# Reshaping a minibinder against Clostridioides acyl carrier protein

Target, the acyl carrier protein: MSIEEDLHEYILLLMRDILNSHNLIIENTLKISDYGMDSLDYINLITKIEDCYCIELPDEILIDIYKITIDDIFKKVLECINNKL

Starting minibinder: MSLAEQIKERARRAAEEYLRALGAEDVEVIRVLLSEEDVDLERDGGHAIVVVRFRLRFAGRRLRGRASYVYYREDGEPILQLAALRARLIN

Folding the sequences together gives this model.
Amino acid sequence: MSIEEDLHEYILLLMRDILNSHNLIIENTLKISDYGMDSLDYINLITKIEDCYCIELPDEILIDIYKITIDDIFKKVLECINNKL
Amino acid sequence: MSLAEQIKERARRAAEEYLRALGAEDVEVIRVLLSEEDVDLERDGGHAIVVVRFRLRFAGRRLRGRASYVYYREDGEPILQLAALRARLIN
Repeated sequence: MSIEEDLHEYILLLMRDILNSHNLIIENTLKISDYGMDSLDYINLITKIEDCYCIELPDEILIDIYKITIDDIFKKVLECINNKL
Repeated sequence: MSLAEQIKERARRAAEEYLRALGAEDVEVIRVLLSEEDVDLERDGGHAIVVVRFRLRFAGRRLRGRASYVYYREDGEPILQLAALRARLIN
């Protein structure tokens, strides 16, 4: 699988783990808040991604919790990973 | 002072106090950001994320970092809970 496919799959795995819902069908265009992630869950998600890939996401990604989609997170994380390389 | 500003100020002080208690010196808060939506933070059930970006000195080293808080009300009481703290050496 490509780096992009691996990243996408990892983000979905993290979401399923945090939400304790391993059969969850995730739609990339829906908002994070649509899946019932509360603020603590979301901070946990972002922190785990940052630790796993040794990146620092912009502060705005945390405070946009009510607007952000899975696609938004994926694109920003991929961007930060590519800039690191 | 607005509620948003009060929450930010509380998070700033909480972060400074916590970092100093850990042994940090020259603690400087660079920015404080608050998440907002159509959520009423004055009632139970409202939640917000507060991000405190800082610089400090620890054991002679300069670091920059982020403290992430969750703000909510429980039985009318305002709660500010530290959810994550990260710091890195300044290049």

The target site is mostly helical, with hydrophobic L40, I43, L62, I63, I65 and Y66 among acidic D38, E50, D51, E56, D59 and E60. The binder meets it with four strands and a loop.

All structures and outcomes here are computed predictions, untested at the bench. Each design builds on the baseline, the best sequence so far, and replacements carry forward only where I say so.

## R31→H + L33→V + E37→K + R64→K

Binder R31 and R64 form salt bridges with target E60 and E56, while L33 and E37 rest against target I63 and Y66. Following these replacements, the binder is predicted to bind far less tightly. No reliable bound arrangement emerges, so contacts cannot identify a culprit.

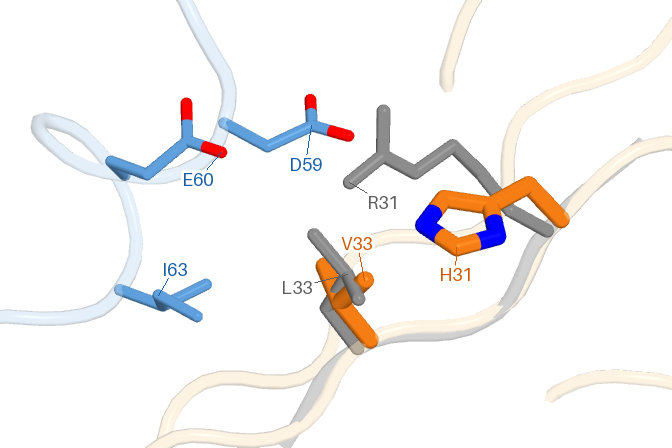
L33→V and R31→H, with old side chains gray, new ones orange, and target D59, E60 and I63 blue. Only one of the repeated predictions is pictured each time, with dashes for its possible hydrogen bonds; the text counts only contacts that most of the models share.

## R31→E + V39→A + R66→H + V70→A

Binder R31 pairs with target E60, V39 grazes target Y66, R66 meets target E50 and L62, and V70 covers target S39 and L40. Relative to the baseline, the modelled interaction is about equally strong. Both arginines' salt bridges disappear, perhaps offset by new hydrogen bonds from binder H47 to target S39.

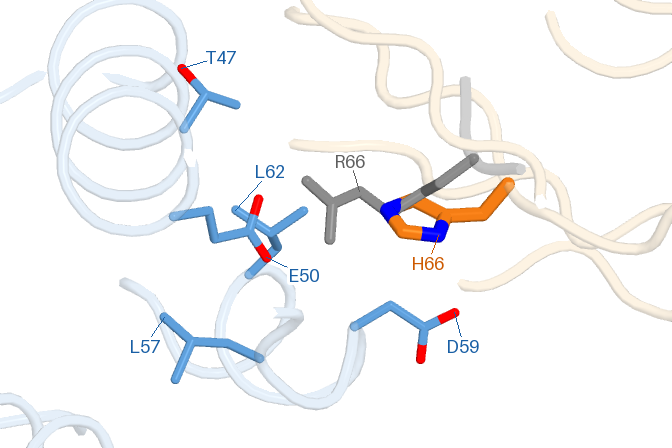
R66→H with target E50, D59 and L62.

## S68→E

Binder S68, on strand 3, lies against target I43. The predicted effect on binding is negative. Glutamate touches target I43 and L62 but approaches E50, suggesting charge repulsion.

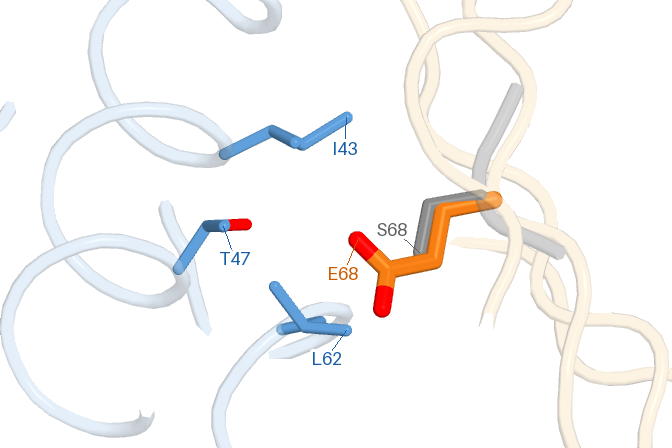
S68→E with target I43, T47 and L62.

## A83→K

Binder A83, on strand 4, also touches target I43. The replacement is computed to be detrimental. Lysine adds contact with target L40, but holding a charge against hydrophobic side chains probably costs more than that gains.

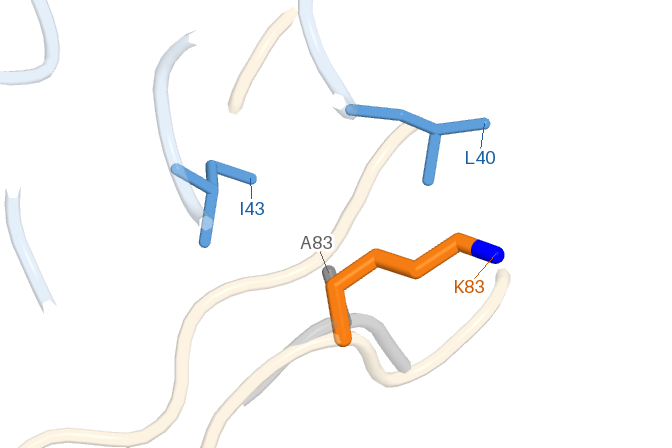
A83→K with target L40 and I43.

## R64→K + R66→H

These strand 3 arginines pair with target E56 and E50. The variant is expected to be less able to bind. Neither salt bridge survives, plausibly because lysine is shorter and histidine is mostly uncharged.

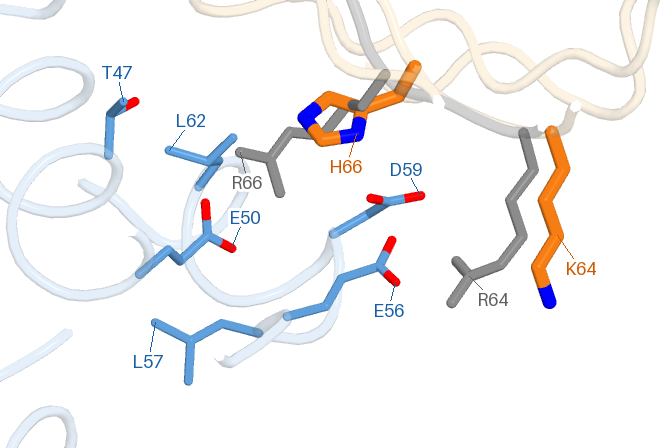
R64→K and R66→H with target E50, E56 and D59.

## V70→R

Binder V70 sits against target S39 and L40. With arginine here, the binder is predicted to hold less tightly. It gains a salt bridge to target D38 but leaves L40, apparently a poor trade for hydrophobic contact.

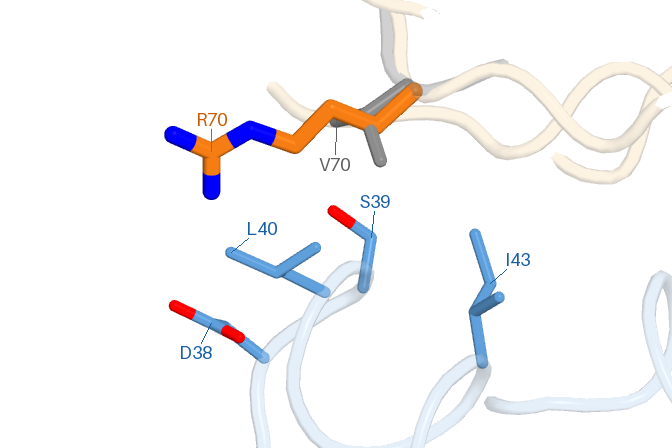
V70→R with target D38, S39 and L40.

## E37→G + S68→A

Binder E37, in the loop, leans on target Y66, and S68 on target I43. The modelled interaction is stronger, and this becomes the baseline. A68 keeps its partner, while G37 only grazes target Y66. Binder V39 now contacts that tyrosine, and H47 hydrogen-bonds to target S39. Alanine may suit the hydrophobic patch and glycine may let the loop settle, but their contributions cannot be separated.

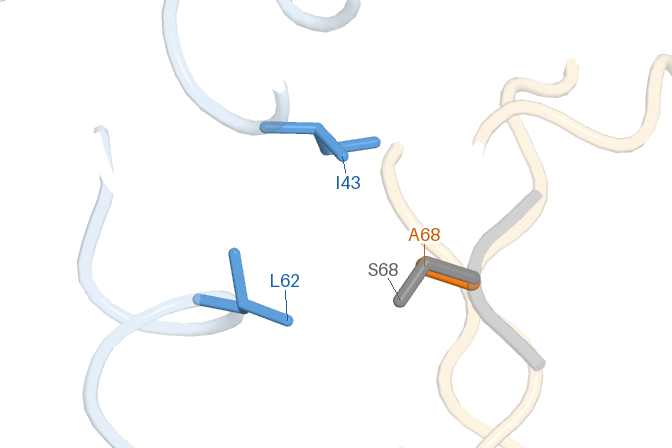
S68→A with target I43 and L62.

## E36→L + H47→R + A84→H + R88→Y

Binder H47 hydrogen-bonds to target S39 and Y66; the other three only skim the target. The predicted effect is roughly neutral. R47 keeps just the backbone bond to target Y66, and binder R86 loses target E50. New packing of H84 against target T47 may compensate.

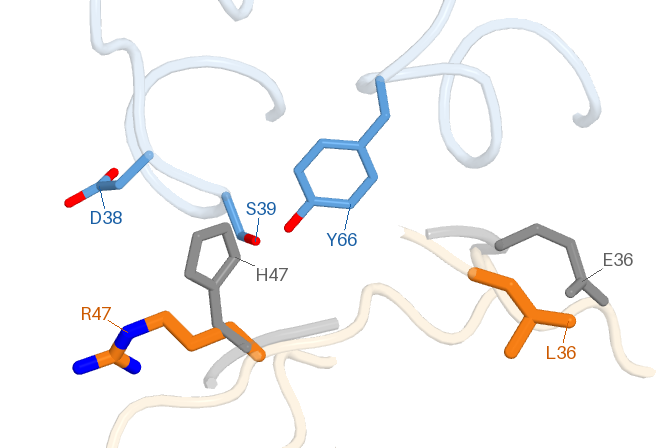
H47→R and E36→L with target D38, S39 and Y66.

## L33→H + A84→L

Binder L33, on strand 1, contacts target D59, E60 and I63, while A84 brushes target I43 and T47. The computed effect is unfavorable. L84 packs against target I43, but H33 loses target E60, as does binder R31, and H47 loses hydrogen bonds. Either replacement could be disturbing the fit.

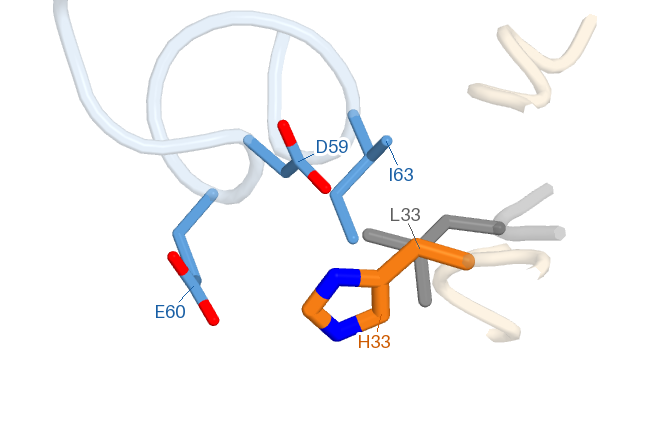
L33→H with target D59, E60 and I63.

## A48→Q + A84→L

Binder A48 lightly touches target S39, as A84 does target I43 and T47. This variant is expected to bind less well. Again L84 meets target I43 while binder H47 loses hydrogen bonds to target S39 and Y66. The repetition suggests leucine shifts the binder, though no design isolates it.

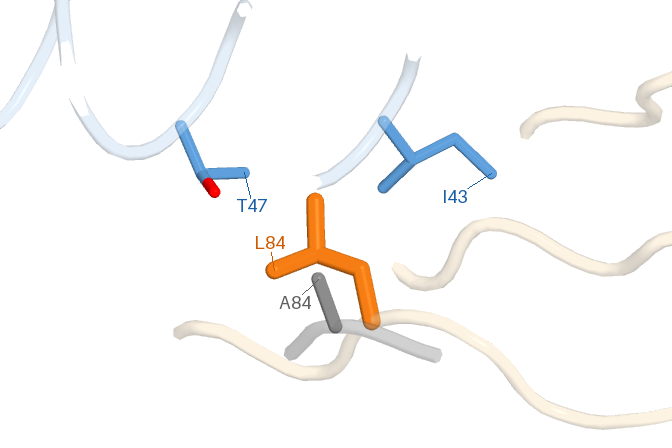
A84→L with target I43 and T47.

## L33→F

Binder L33 lies across target D59, E60 and I63. Following this replacement, predicted binding is far weaker. F33 loses target E60, binder R31 loses its bridges to target D59 and E60, and H47 its bond to target S39. The ring is probably the wrong shape, despite being hydrophobic.

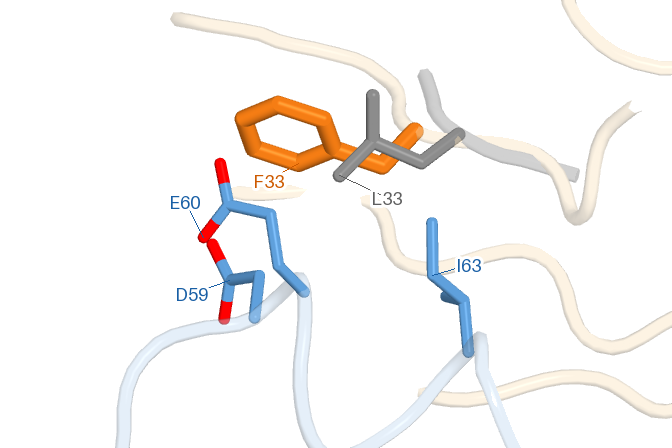
L33→F with target D59, E60 and I63.

## I49→V

Binder I49, on strand 2, reaches target S39, I43, L62 and I65. Relative to the baseline, valine weakens the modelled interaction. One carbon smaller, it misses target I65 and likely leaves a gap.

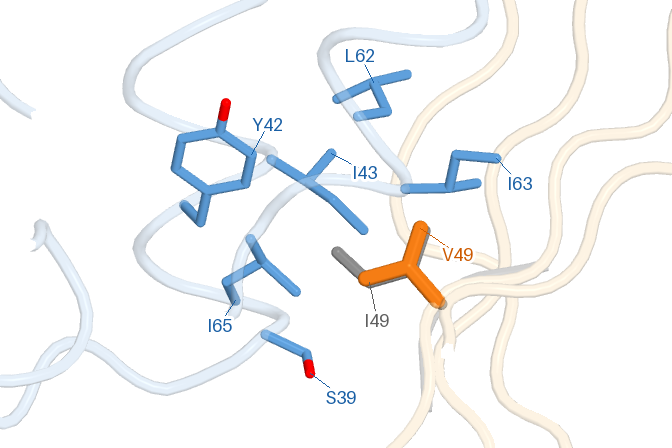
I49→V with target S39, I43, L62 and I65.

## H47→Q

Binder H47 hydrogen-bonds to target S39 and Y66 and rests against that tyrosine. The predicted effect is positive, so Q47 joins the baseline. Glutamine packs against target S39, bonds to both its backbone and side chain, and retains the backbone bond to Y66. Its flexible amide seems to fit these polar groups better.

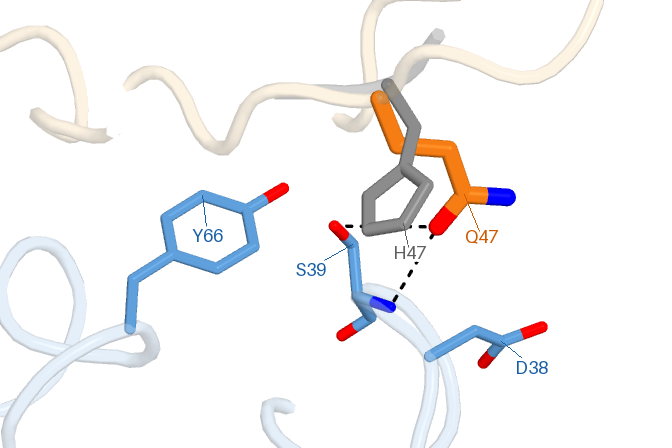
H47→Q with target D38, S39 and Y66.

## D38→Q

The binder's own D38, in the loop, has no lasting target contact. The computed effect is about neutral, and the baseline stays. Glutamine finds no steady partner either, which probably explains the indifference.

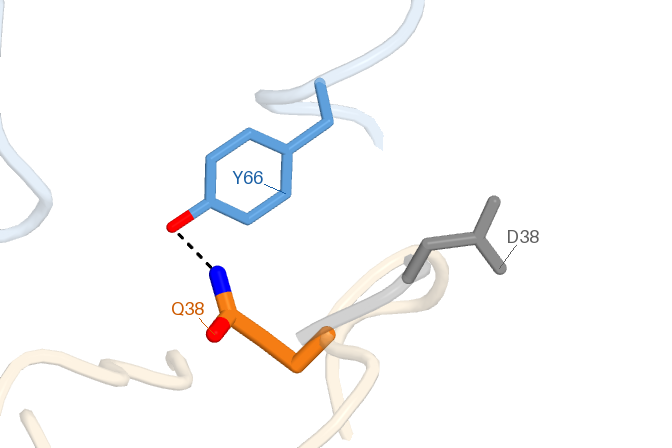
D38→Q with target Y66, the old binder overlaid on the new pose.

## L34→M + D38→Q + A84→S + R86→K

Binder R86 pairs with target E50, L34 grazes target I63, A84 grazes target I43 and T47, and D38 has no steady partner. The variant is expected to bind better, and all four replacements enter the baseline. K86 bridges target E50 and D51, while the others make only light contact. That pairing is a plausible reason, but it is not tested alone.

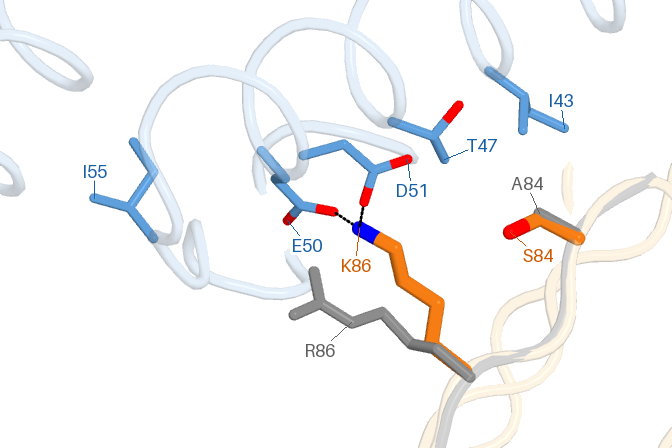
R86→K and A84→S with target I43, T47, E50 and D51.

## E36→P + R53→Y + R64→E + K86→A

Binder E36 skims target I63 and Y66. R53 bridges target E56 and D59, R64 target E56, and K86 target E50 and D51. After these replacements, the binder is predicted to bind far less tightly. It has no dependable docked position. Stripping positive charge opposite an acidic surface is the likely cause, though proline may also distort the loop.

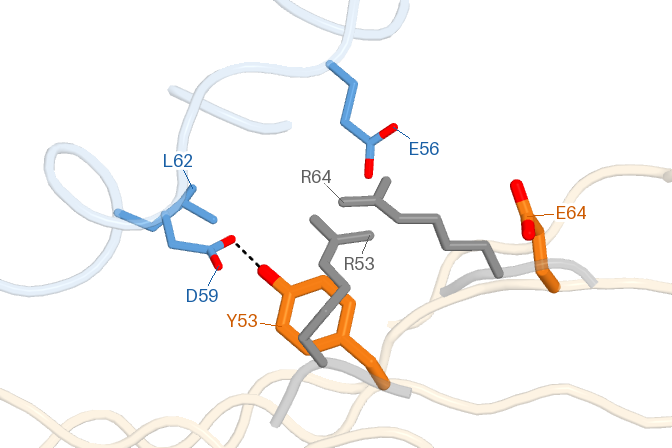
R53→Y and R64→E with target E56, D59 and L62.

## L33→I + M34→V + G37→K + S84→T

Binder L33 contacts target D59, E60 and I63; the others touch the target only lightly. The modelled interaction is weaker than the baseline's. I33 loses target E60, K37 has no steady contact, and T84 meets target I43. Altered packing at binder position 33 may contribute.

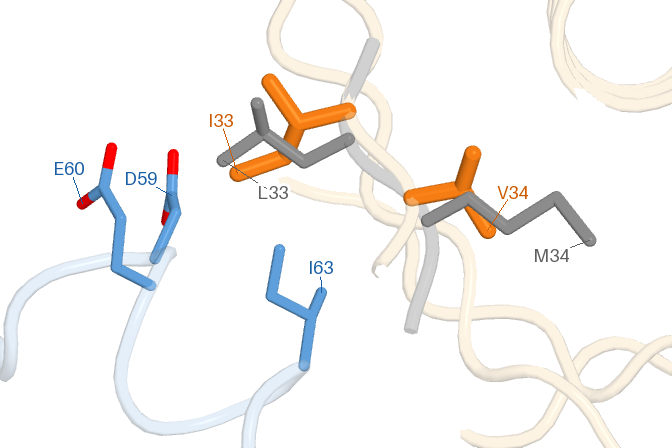
L33→I and M34→V with target D59, E60 and I63.

## S35→V

Binder S35, in the loop, sits against target I63. The predicted effect is strongly negative. Valine only brushes target I63 and D64, and binder Q47 stops packing against target S39. Branching may displace the loop, although these modest changes hardly explain so large a loss.

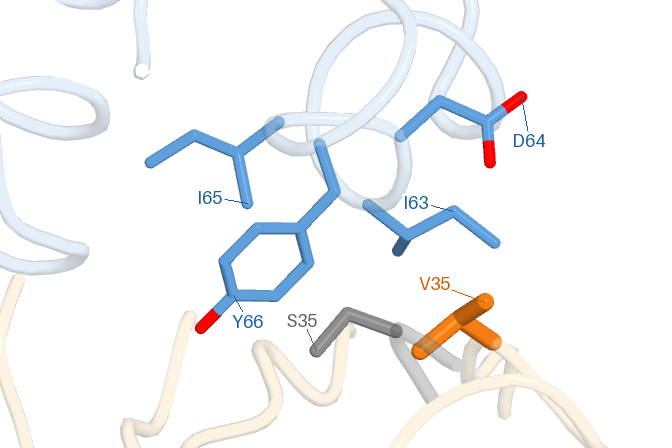
S35→V with target I63, D64 and Y66.

## What this target wants

The best design carries L34→M + E37→G + D38→Q + H47→Q + S68→A + A84→S + R86→K and is predicted to bind far better than the start.

Final sequence: MSLAEQIKERARRAAEEYLRALGAEDVEVIRVLMSEGQVDLERDGGQAIVVVRFRLRFAGRRLRGRAAYVYYREDGEPILQLASLKARLIN

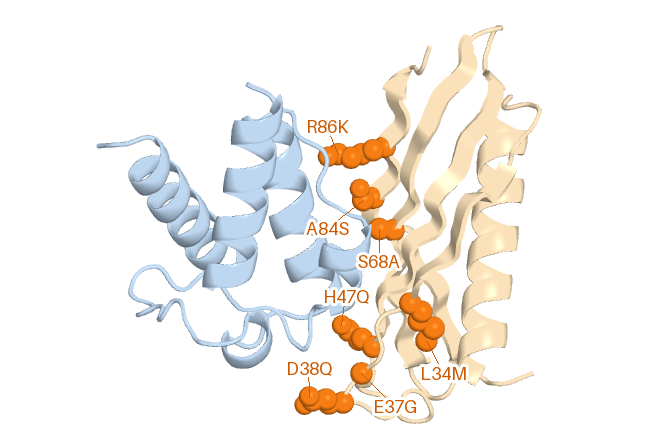
The final complex, with the target pale blue, the binder pale orange, and side chains differing from the start as orange spheres.

The predictions favor a closely fitted hydrophobic center: binder L33 against target I63, I49 reaching target I65, V51 against target L62, and small A68 and A83 over target I43. In the binder's loop, they favor serine at 35 and glutamine at 47, which hydrogen-bonds to target S39 and Y66.

Around that center, they favor positive side chains: binder R53 and R64 toward target E56, R31 and R53 toward target D59, R66 toward target E50, and K86 toward target E50 and D51. Not every bridge appears essential, since one design loses those at binder positions 31 and 66 with little net change.

They argue against charges at binder positions 68, 70 and 83, an aromatic ring at 33, valine at 35 or 49, and wholesale removal of the positive rim. An added contact is no guarantee of better predicted binding, so check what its neighbors lose.